The binder covered one edge of a β-sheet in an SHSP (small heat shock protein) domain-containing protein from Candidatus Methanomassiliicoccus intestinalis.

Target: MMNEYEVDTVQEREQYKIQIKLPGVDAGDIALEATDAGFCISIGDNSQCFILSHSVDVDNSRAAFDGETLYLEMPIKFPIHGKRLNISSGCLDMGEGKHSCV

Starting minibinder: MKKKFIFFLDGLGEFLRKSSDDELEEIASTYARAIAFAAEKLGGDVDDLLKQFEEEVKKTFEGDEELFEKFRENFRRQFKEFLKKKKKKKKK

A model of the two together, with the target as the first chain:
């Protein structure tokens, strides 16, 4: 394992929170590029690419550097979620004798 | 040589086990694009990167060899297709 920077990756229900310790690194030397399933970070000649276990929403990902730690938040894309339903007039049959009208 | 590939793939095998065939194909496409970008960025041996990725993915299936092979075949096919499209764009 040749990772010279301390990397902490926490997967939460809806996003990855990633912290990378970069003591002594100028913000202008950091290049961070996101992909649909990970990211690459470059500092000088050192480049690392990280591949995650879930698809991420690159357009809504964000990063911040406080002079010591690079913080990266990458929202997780859920494969399938809500679909708009057309609301019809009437009642739905909810099985054996149950009547559901709303 | 100076580049590193770091994988946080815990749970990917379980996720794929719960996926339909269509979802598996979409997931494979996502990783094909991500791996292709990493290969371009790092400039290393593409075949070696693919082997490393596939070995790490295989660990997440916990011996479900049939599911792993299904994912691997789909991933490799889509990776090759993606590279062909990039070459076509390059000629323009």
């Amino acid at each position: 394992m040749m990772n010279e920077y301390e990397v902490d990756t926490v997967q939460e229900r809806e996003q990855y929170k990633i912290q990378i310790k970069l003591p002594g690194v100028d913000a202008g030397d950091i290049a961070l590029e996101a992909t649909d399933a990970g990211f690459c970070i470059s500092i000088g000649d050192n480049s690392q690419c990280f591949i995650l276990s879930h698809s991420v929403d690159v357009d809504n990902s964000r990063a911040a550097f406080d002079g010591e730690t690079l913080y990266l938040e990458m929202p997780i894309k859920f494969p399938i979620h809500g679909k708009r339903l057309n609301i019809s007039s009437g009642c739905l049959d909810m099985g054996e004798g149950k009547h559901s009208c709303v | 040589m100076k580049k590193k590939f770091i994988f946080f793939l815990d749970g990917l095998g379980e996720f794929l086990r719960k996926s339909s065939d269509d979802e598996l194909e979409e997931i494979a496409s996502t990783y094909a694009r991500a791996i292709a970008f990493a290969a371009e960025k790092l400039g290393g041996d593409v075949d070696d990167l693919l082997k490393q990725f596939e070995e790490e993915v295989k660990k997440t299936f916990e011996g479900d060899e049939e599911l792993f092979e299904k994912f691997r075949e789909n991933f490799r096919r889509q990776f090759k297709e993606f590279l062909k499209k990039k070459k076509k764009k390059k000629k323009k």

The binder's first strand paired with the target's edge strand from C49 to S53. Its second helix lay alongside, over target C49 and I51 and the neighboring surface from E33 to C40. All structures here were modeled, and every effect on binding is a prediction drawn from them, not a measurement.

## Mutant 1

F5→D, I35→L and F53→E were predicted to strongly destabilize the complex. Strand residue F5 had rested on target C49, while I35 in helix 2 and, marginally, F53 in helix 3 had met target I51. The mutant could not be placed reliably. Two carboxylates probably suited this nonpolar patch poorly.

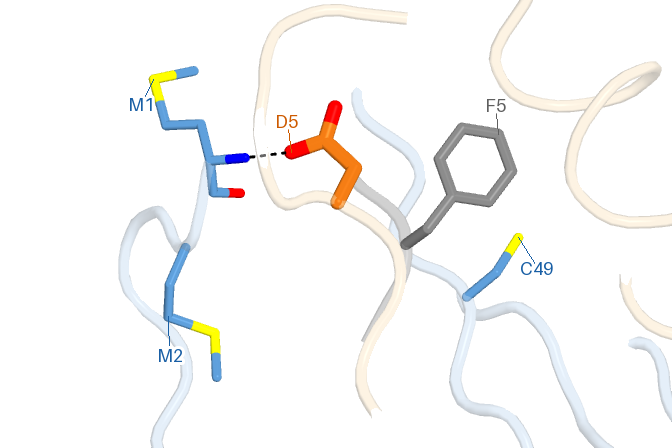
F5→D near target M1, M2 and C49, with the old side chain gray, the new one orange and target residues blue. The close-ups each come from a single predicted structure, whose polar contacts are dashed; a bond that most other predictions lack is treated as absent in the text.

## Mutant 2

The pair K3→L and F37→K was computed to be unfavorable, and its binding mode was uncertain. Strand residue K3 had no consistent partner, but F37 in helix 2 had covered target E33, T35 and C40. Lysine may have been a poor substitute for that broad ring.

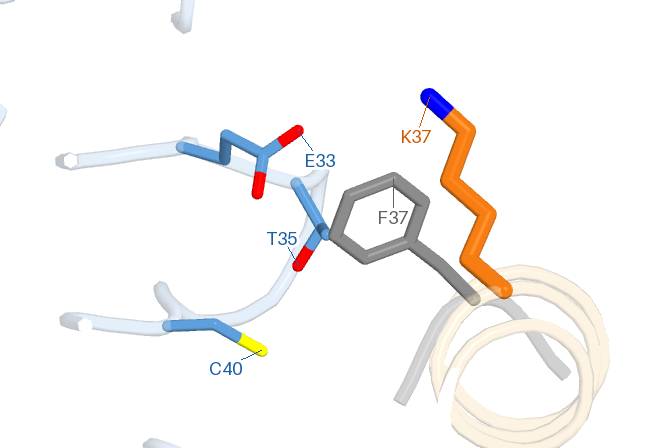
F37→K, overlaid on the earlier design's pose, with target E33, T35 and C40.

## Mutant 3

K3→I with K4→E was also unfavorable in the calculation, leaving no dependable arrangement. Of these strand residues, only K4 had held the target, through a backbone hydrogen bond to C49. Glutamate could make that bond too, so the charge lost beside an acidic target may have mattered more.

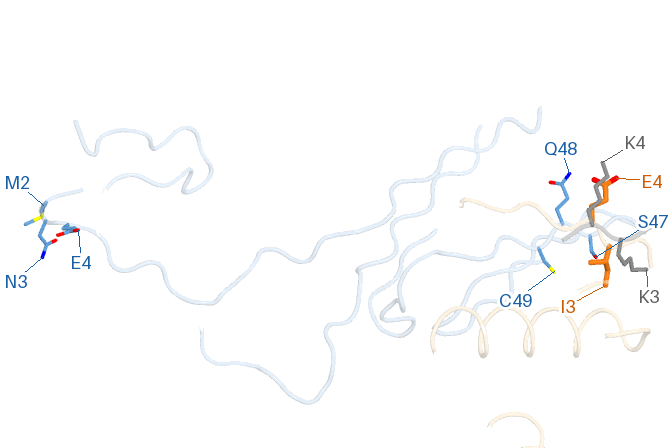
K4→E and K3→I near target E4, S47, Q48 and C49.

## Mutant 4

Predicted stability was essentially unchanged by K4→P and F5→V. Proline kept the backbone bond to target C49, presumably through its carbonyl, and valine still lay against that cysteine. Binder I6 gained contact with target Q48. Neither original side chain seemed essential, but the starting design was retained.

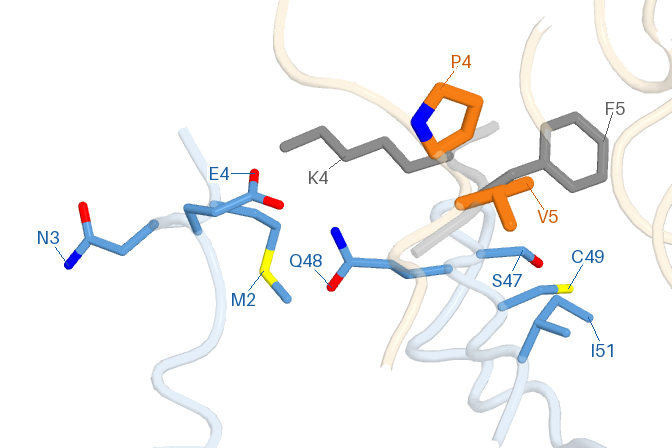
K4→P and F5→V near target S47, Q48, C49 and I51.

## Mutant 5

Combining F5→N, F37→V and L42→M was computed to be highly unfavorable, with no trustworthy pose. F5 and the helix 2 residue L42 had flanked target C49, with L42 also reaching S47. A polar residue at 5 and a smaller one at 37, over target T35 and C40, plausibly thinned the nonpolar cover.

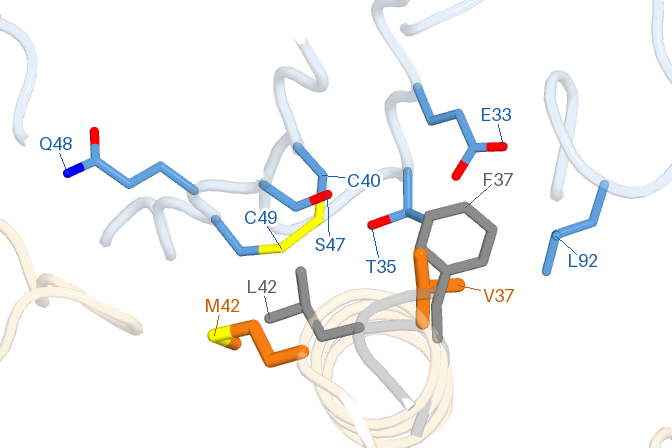
F37→V and L42→M near target E33, T35, C40, S47 and C49.

## Mutant 6

F8→Y and A38→V were predicted to destabilize the complex, and the docking became uncertain. Strand residue F8 had lain against target T9, F50 and L52, while A38 in helix 2 sat on target C49. Either the added hydroxyl or the bulkier valine could have disturbed the fit.

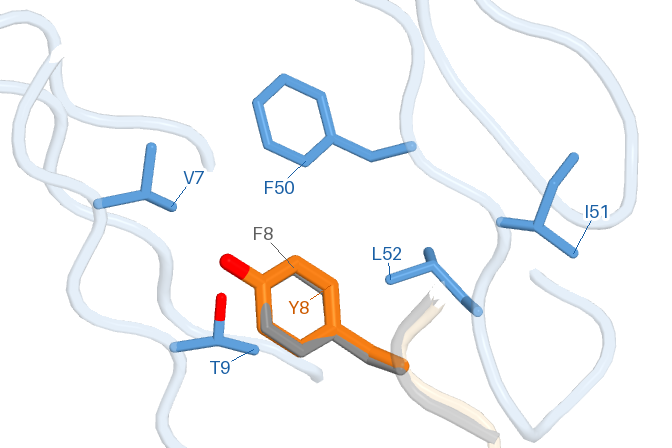
F8→Y beside target T9, F50, I51 and L52.

## Mutant 7

In helix 2, Y31→F with K41→T was computed to be unfavorable. Y31 had hydrogen-bonded to the backbone of target L52 and S53, and K41 had formed a salt bridge with target E33. No convincing complex emerged, perhaps because phenylalanine lacks the hydroxyl and threonine the charge and reach.

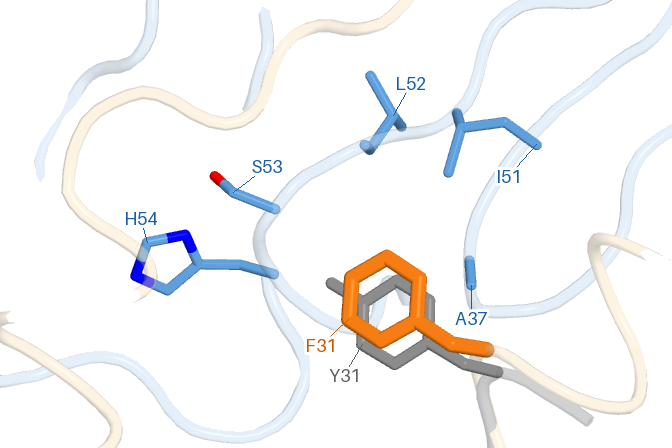
Y31→F near target A37, I51, L52 and S53.

## Mutant 8

K2→Y and I35→V were neutral for predicted binding. Where K2 had no regular partner, tyrosine spread over the target's N-terminus, N46 and Q48, adding backbone bonds to D45 and S47. The shorter V35 nearly lost target I51. Gain and loss may have canceled, and neither change was kept.

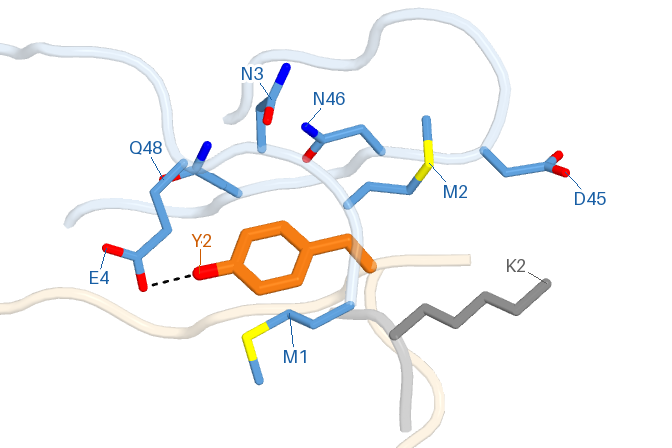
K2→Y among target M1, M2, E4, D45, N46 and Q48.

## Mutant 9

M1→S, F15→L and Y31→H were predicted to stabilize the complex greatly. The previously free N-terminal position now touched target D45, and residue 15 in helix 1 moved from target P79 to H54. H31 made fewer contacts than tyrosine but kept target A37 and the hydrogen bond to the L52 backbone, suggesting that a compact polar ring sufficed.

Binder K2 also gained a backbone bond to target S47, extending the strand pairing. No single change could be credited, and all three entered the best design so far.

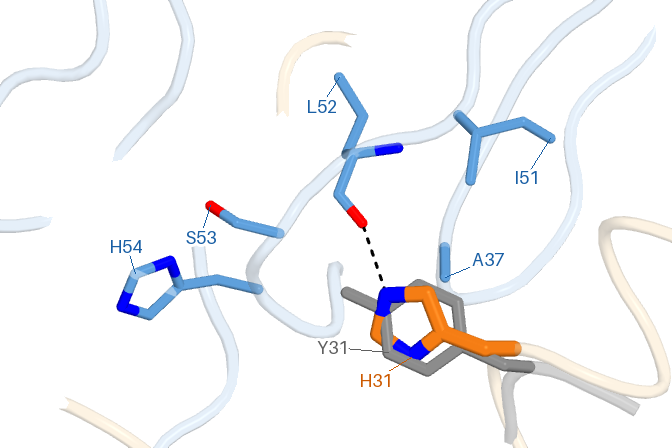
Y31→H near target A37, I51, L52 and S53.

## Mutant 10

A34→E and A38→L, both in helix 2, were computed to be very unfavorable. E34 stayed on target A37 and added a hydrogen bond to T35, while residue 38 shifted from target C49 to I51. Binder T30 lost target D36 and A37, hinting that the helix had been displaced from the sheet.

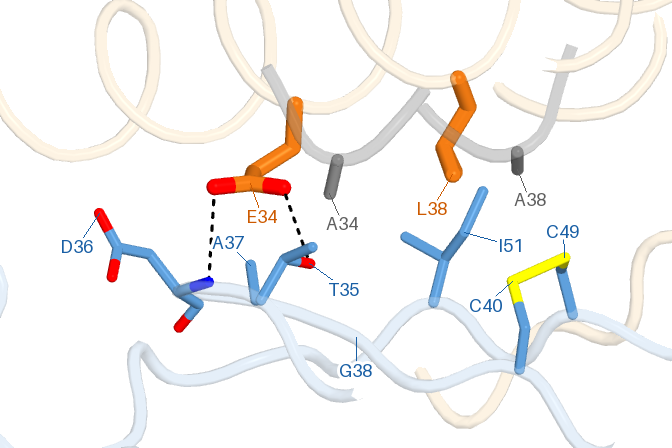
A34→E and A38→L near target T35, A37, C49 and I51.

## Mutant 11

Marked destabilization was predicted for S1→E, L9→Y and A38→V. Residue 1 left target D45, possibly through charge repulsion. In the loop after the strand, tyrosine only grazed target I51 and L52, which leucine had contacted. V38 reached target I51 as well as C49, but binder K2 lost its backbone bond to target S47.

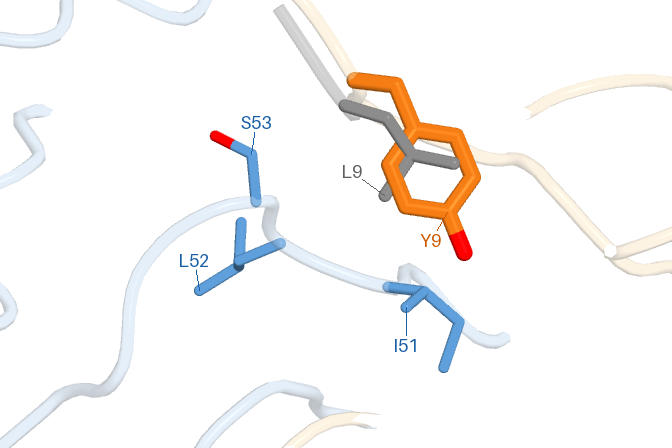
L9→Y beside target I51, L52 and S53.

## Mutant 12

The strand changes K2→V and F7→V were computed to be favorable and were carried forward. Residue 2 gave up target M2 and a salt bridge with target E4, but kept its S47 bond and now touched and hydrogen-bonded to N46. V7 stayed on target I51. Binder K3, K4 and F5 gained contacts, although F8 and L9 lost some. Valine's preference for β-strands may have helped the pairing.

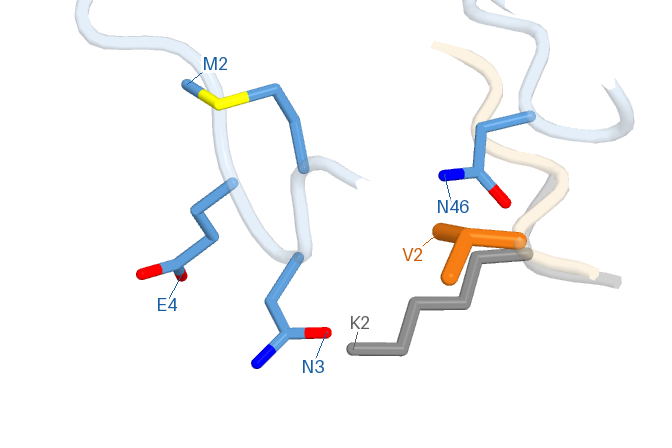
K2→V near target M2, N3, E4 and N46.

## Mutant 13

I6→L, L9→F and R33→Q were predicted to destabilize the complex. I6 had touched target Q48 and F50 and made backbone bonds to C49 and I51, whereas leucine scarcely engaged that strand. In helix 2, Q33 lost arginine's salt bridge with target D36. F9 reached target T9 and L52, apparently too little to offset the weaker pairing.

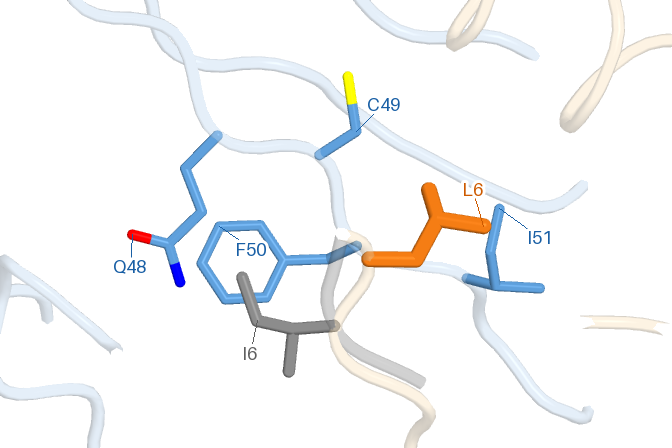
I6→L opposite target Q48, C49, F50 and I51.

## Mutant 14

F5→Y and R33→Y had no appreciable computed effect and were not adopted. Y5 lay on target I51 as phenylalanine had. Y33 traded the salt bridge with target D36 for contact with T35, so that ion pair appeared replaceable.

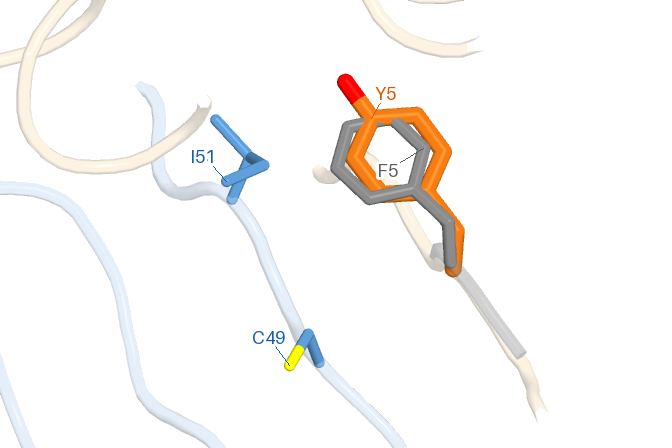
F5→Y beside target C49 and I51.

## Mutant 15

Together, F5→V, L9→T and A38→W were computed to be severely unfavorable, and the binder's position was left unresolved. F5 had met target I51, and L9 had only brushed the target. Since V5 was tolerated earlier, tryptophan in alanine's small space over target C49 was the likeliest cause.

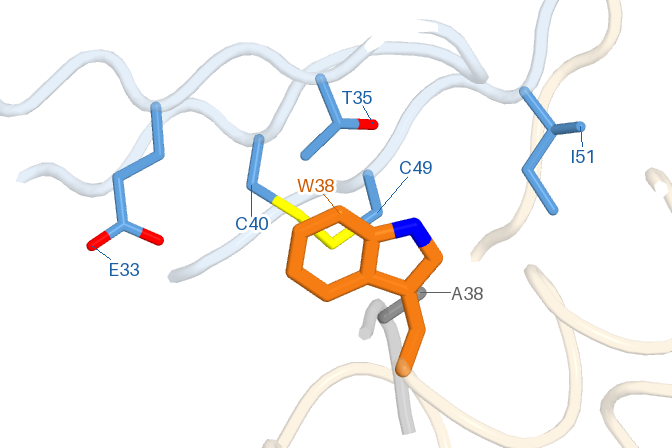
A38→W near target T35, C40, C49 and I51.

## Mutant 16

Predicted binding held about level with I6→E and A34→M, so neither was kept. E6 preserved the backbone bonds to target C49 and I51 and the contact with F50. Methionine extended beyond target A37 to T35, G38, F39 and I51. Position 34 could evidently accommodate a flexible side chain, though the pair brought no net gain.

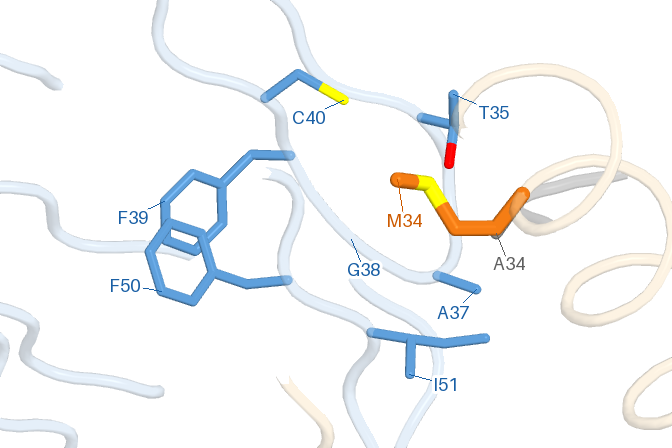
A34→M among target T35, A37, G38, F39 and I51.

## Mutant 17

F8→D with T30→A was predicted to stabilize the complex and became the best design so far. D8 lost the ring's contact with target F50 but retained the backbone bonds to I51 and S53. In helix 2, A30 kept target D36 and lost A37, while binder E26 gained target F78. These contacts did not readily explain the improvement.

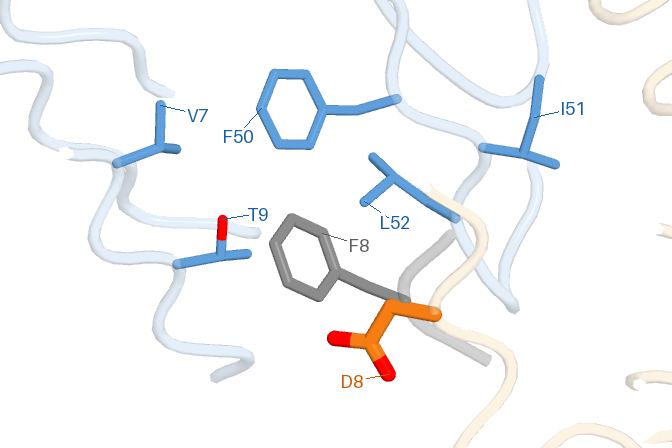
F8→D near target T9, F50, I51 and L52.

## Mutant 18

I6→S and F37→Y were computed to be unfavorable. Both kept their earlier contacts and added a hydrogen bond, S6 to target Q48 and Y37 to target E33, while binder E26 lost target F78. The cause was unclear, though the new bonds may not have repaid the cost of taking polar groups out of water.

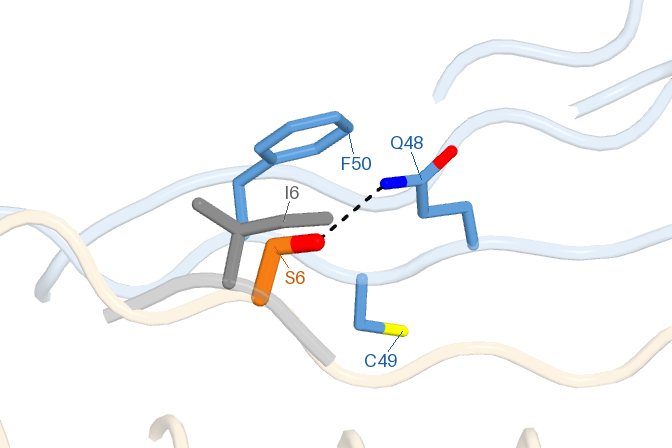
I6→S opposite target Q48, C49 and F50.

## What the target wants

The best design overall was mutant 17, carrying M1→S, K2→V, F7→V, F8→D, F15→L, T30→A and Y31→H. Its interface was modeled with confidence, and its predicted binding was far better than the start's.

Final sequence: SVKKFIVDLDGLGELLRKSSDDELEEIASAHARAIAFAAEKLGGDVDDLLKQFEEEVKKTFEGDEELFEKFRENFRRQFKEFLKKKKKKKKK

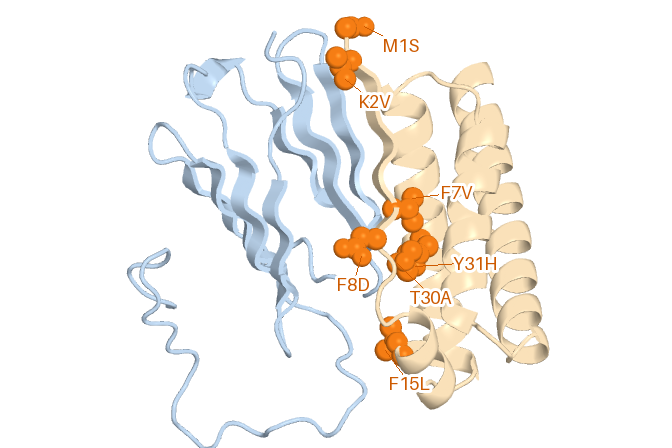
The final complex, with the target pale blue, the binder pale orange and side chains that differ from the start as orange spheres.

The predictions favored a binder strand paired along the target's edge, with positions 2, 4, 6 and 8 making backbone bonds from S47 to S53. Side chains there could vary, with valine at 2, isoleucine or glutamate at 6 and aspartate at 8 all acceptable. The face over target C49 and I51 was best covered by hydrophobic residues at binder positions 5, 7, 35 and 42.

In helix 2, the favored set was a compact hydrogen-bonding ring at 31 for the target L52 backbone, phenylalanine at 37 over target T35 and C40, alanine at 38 against target C49, and lysine at 41 opposite target E33.

The models argued against enlarging A38, replacing F37 or L9, and putting aspartate or asparagine at 5. Every such mutant was predicted to bind worse, although each carried other changes too. Extra side-chain hydrogen bonds or wider contact did not by themselves signal better predicted binding.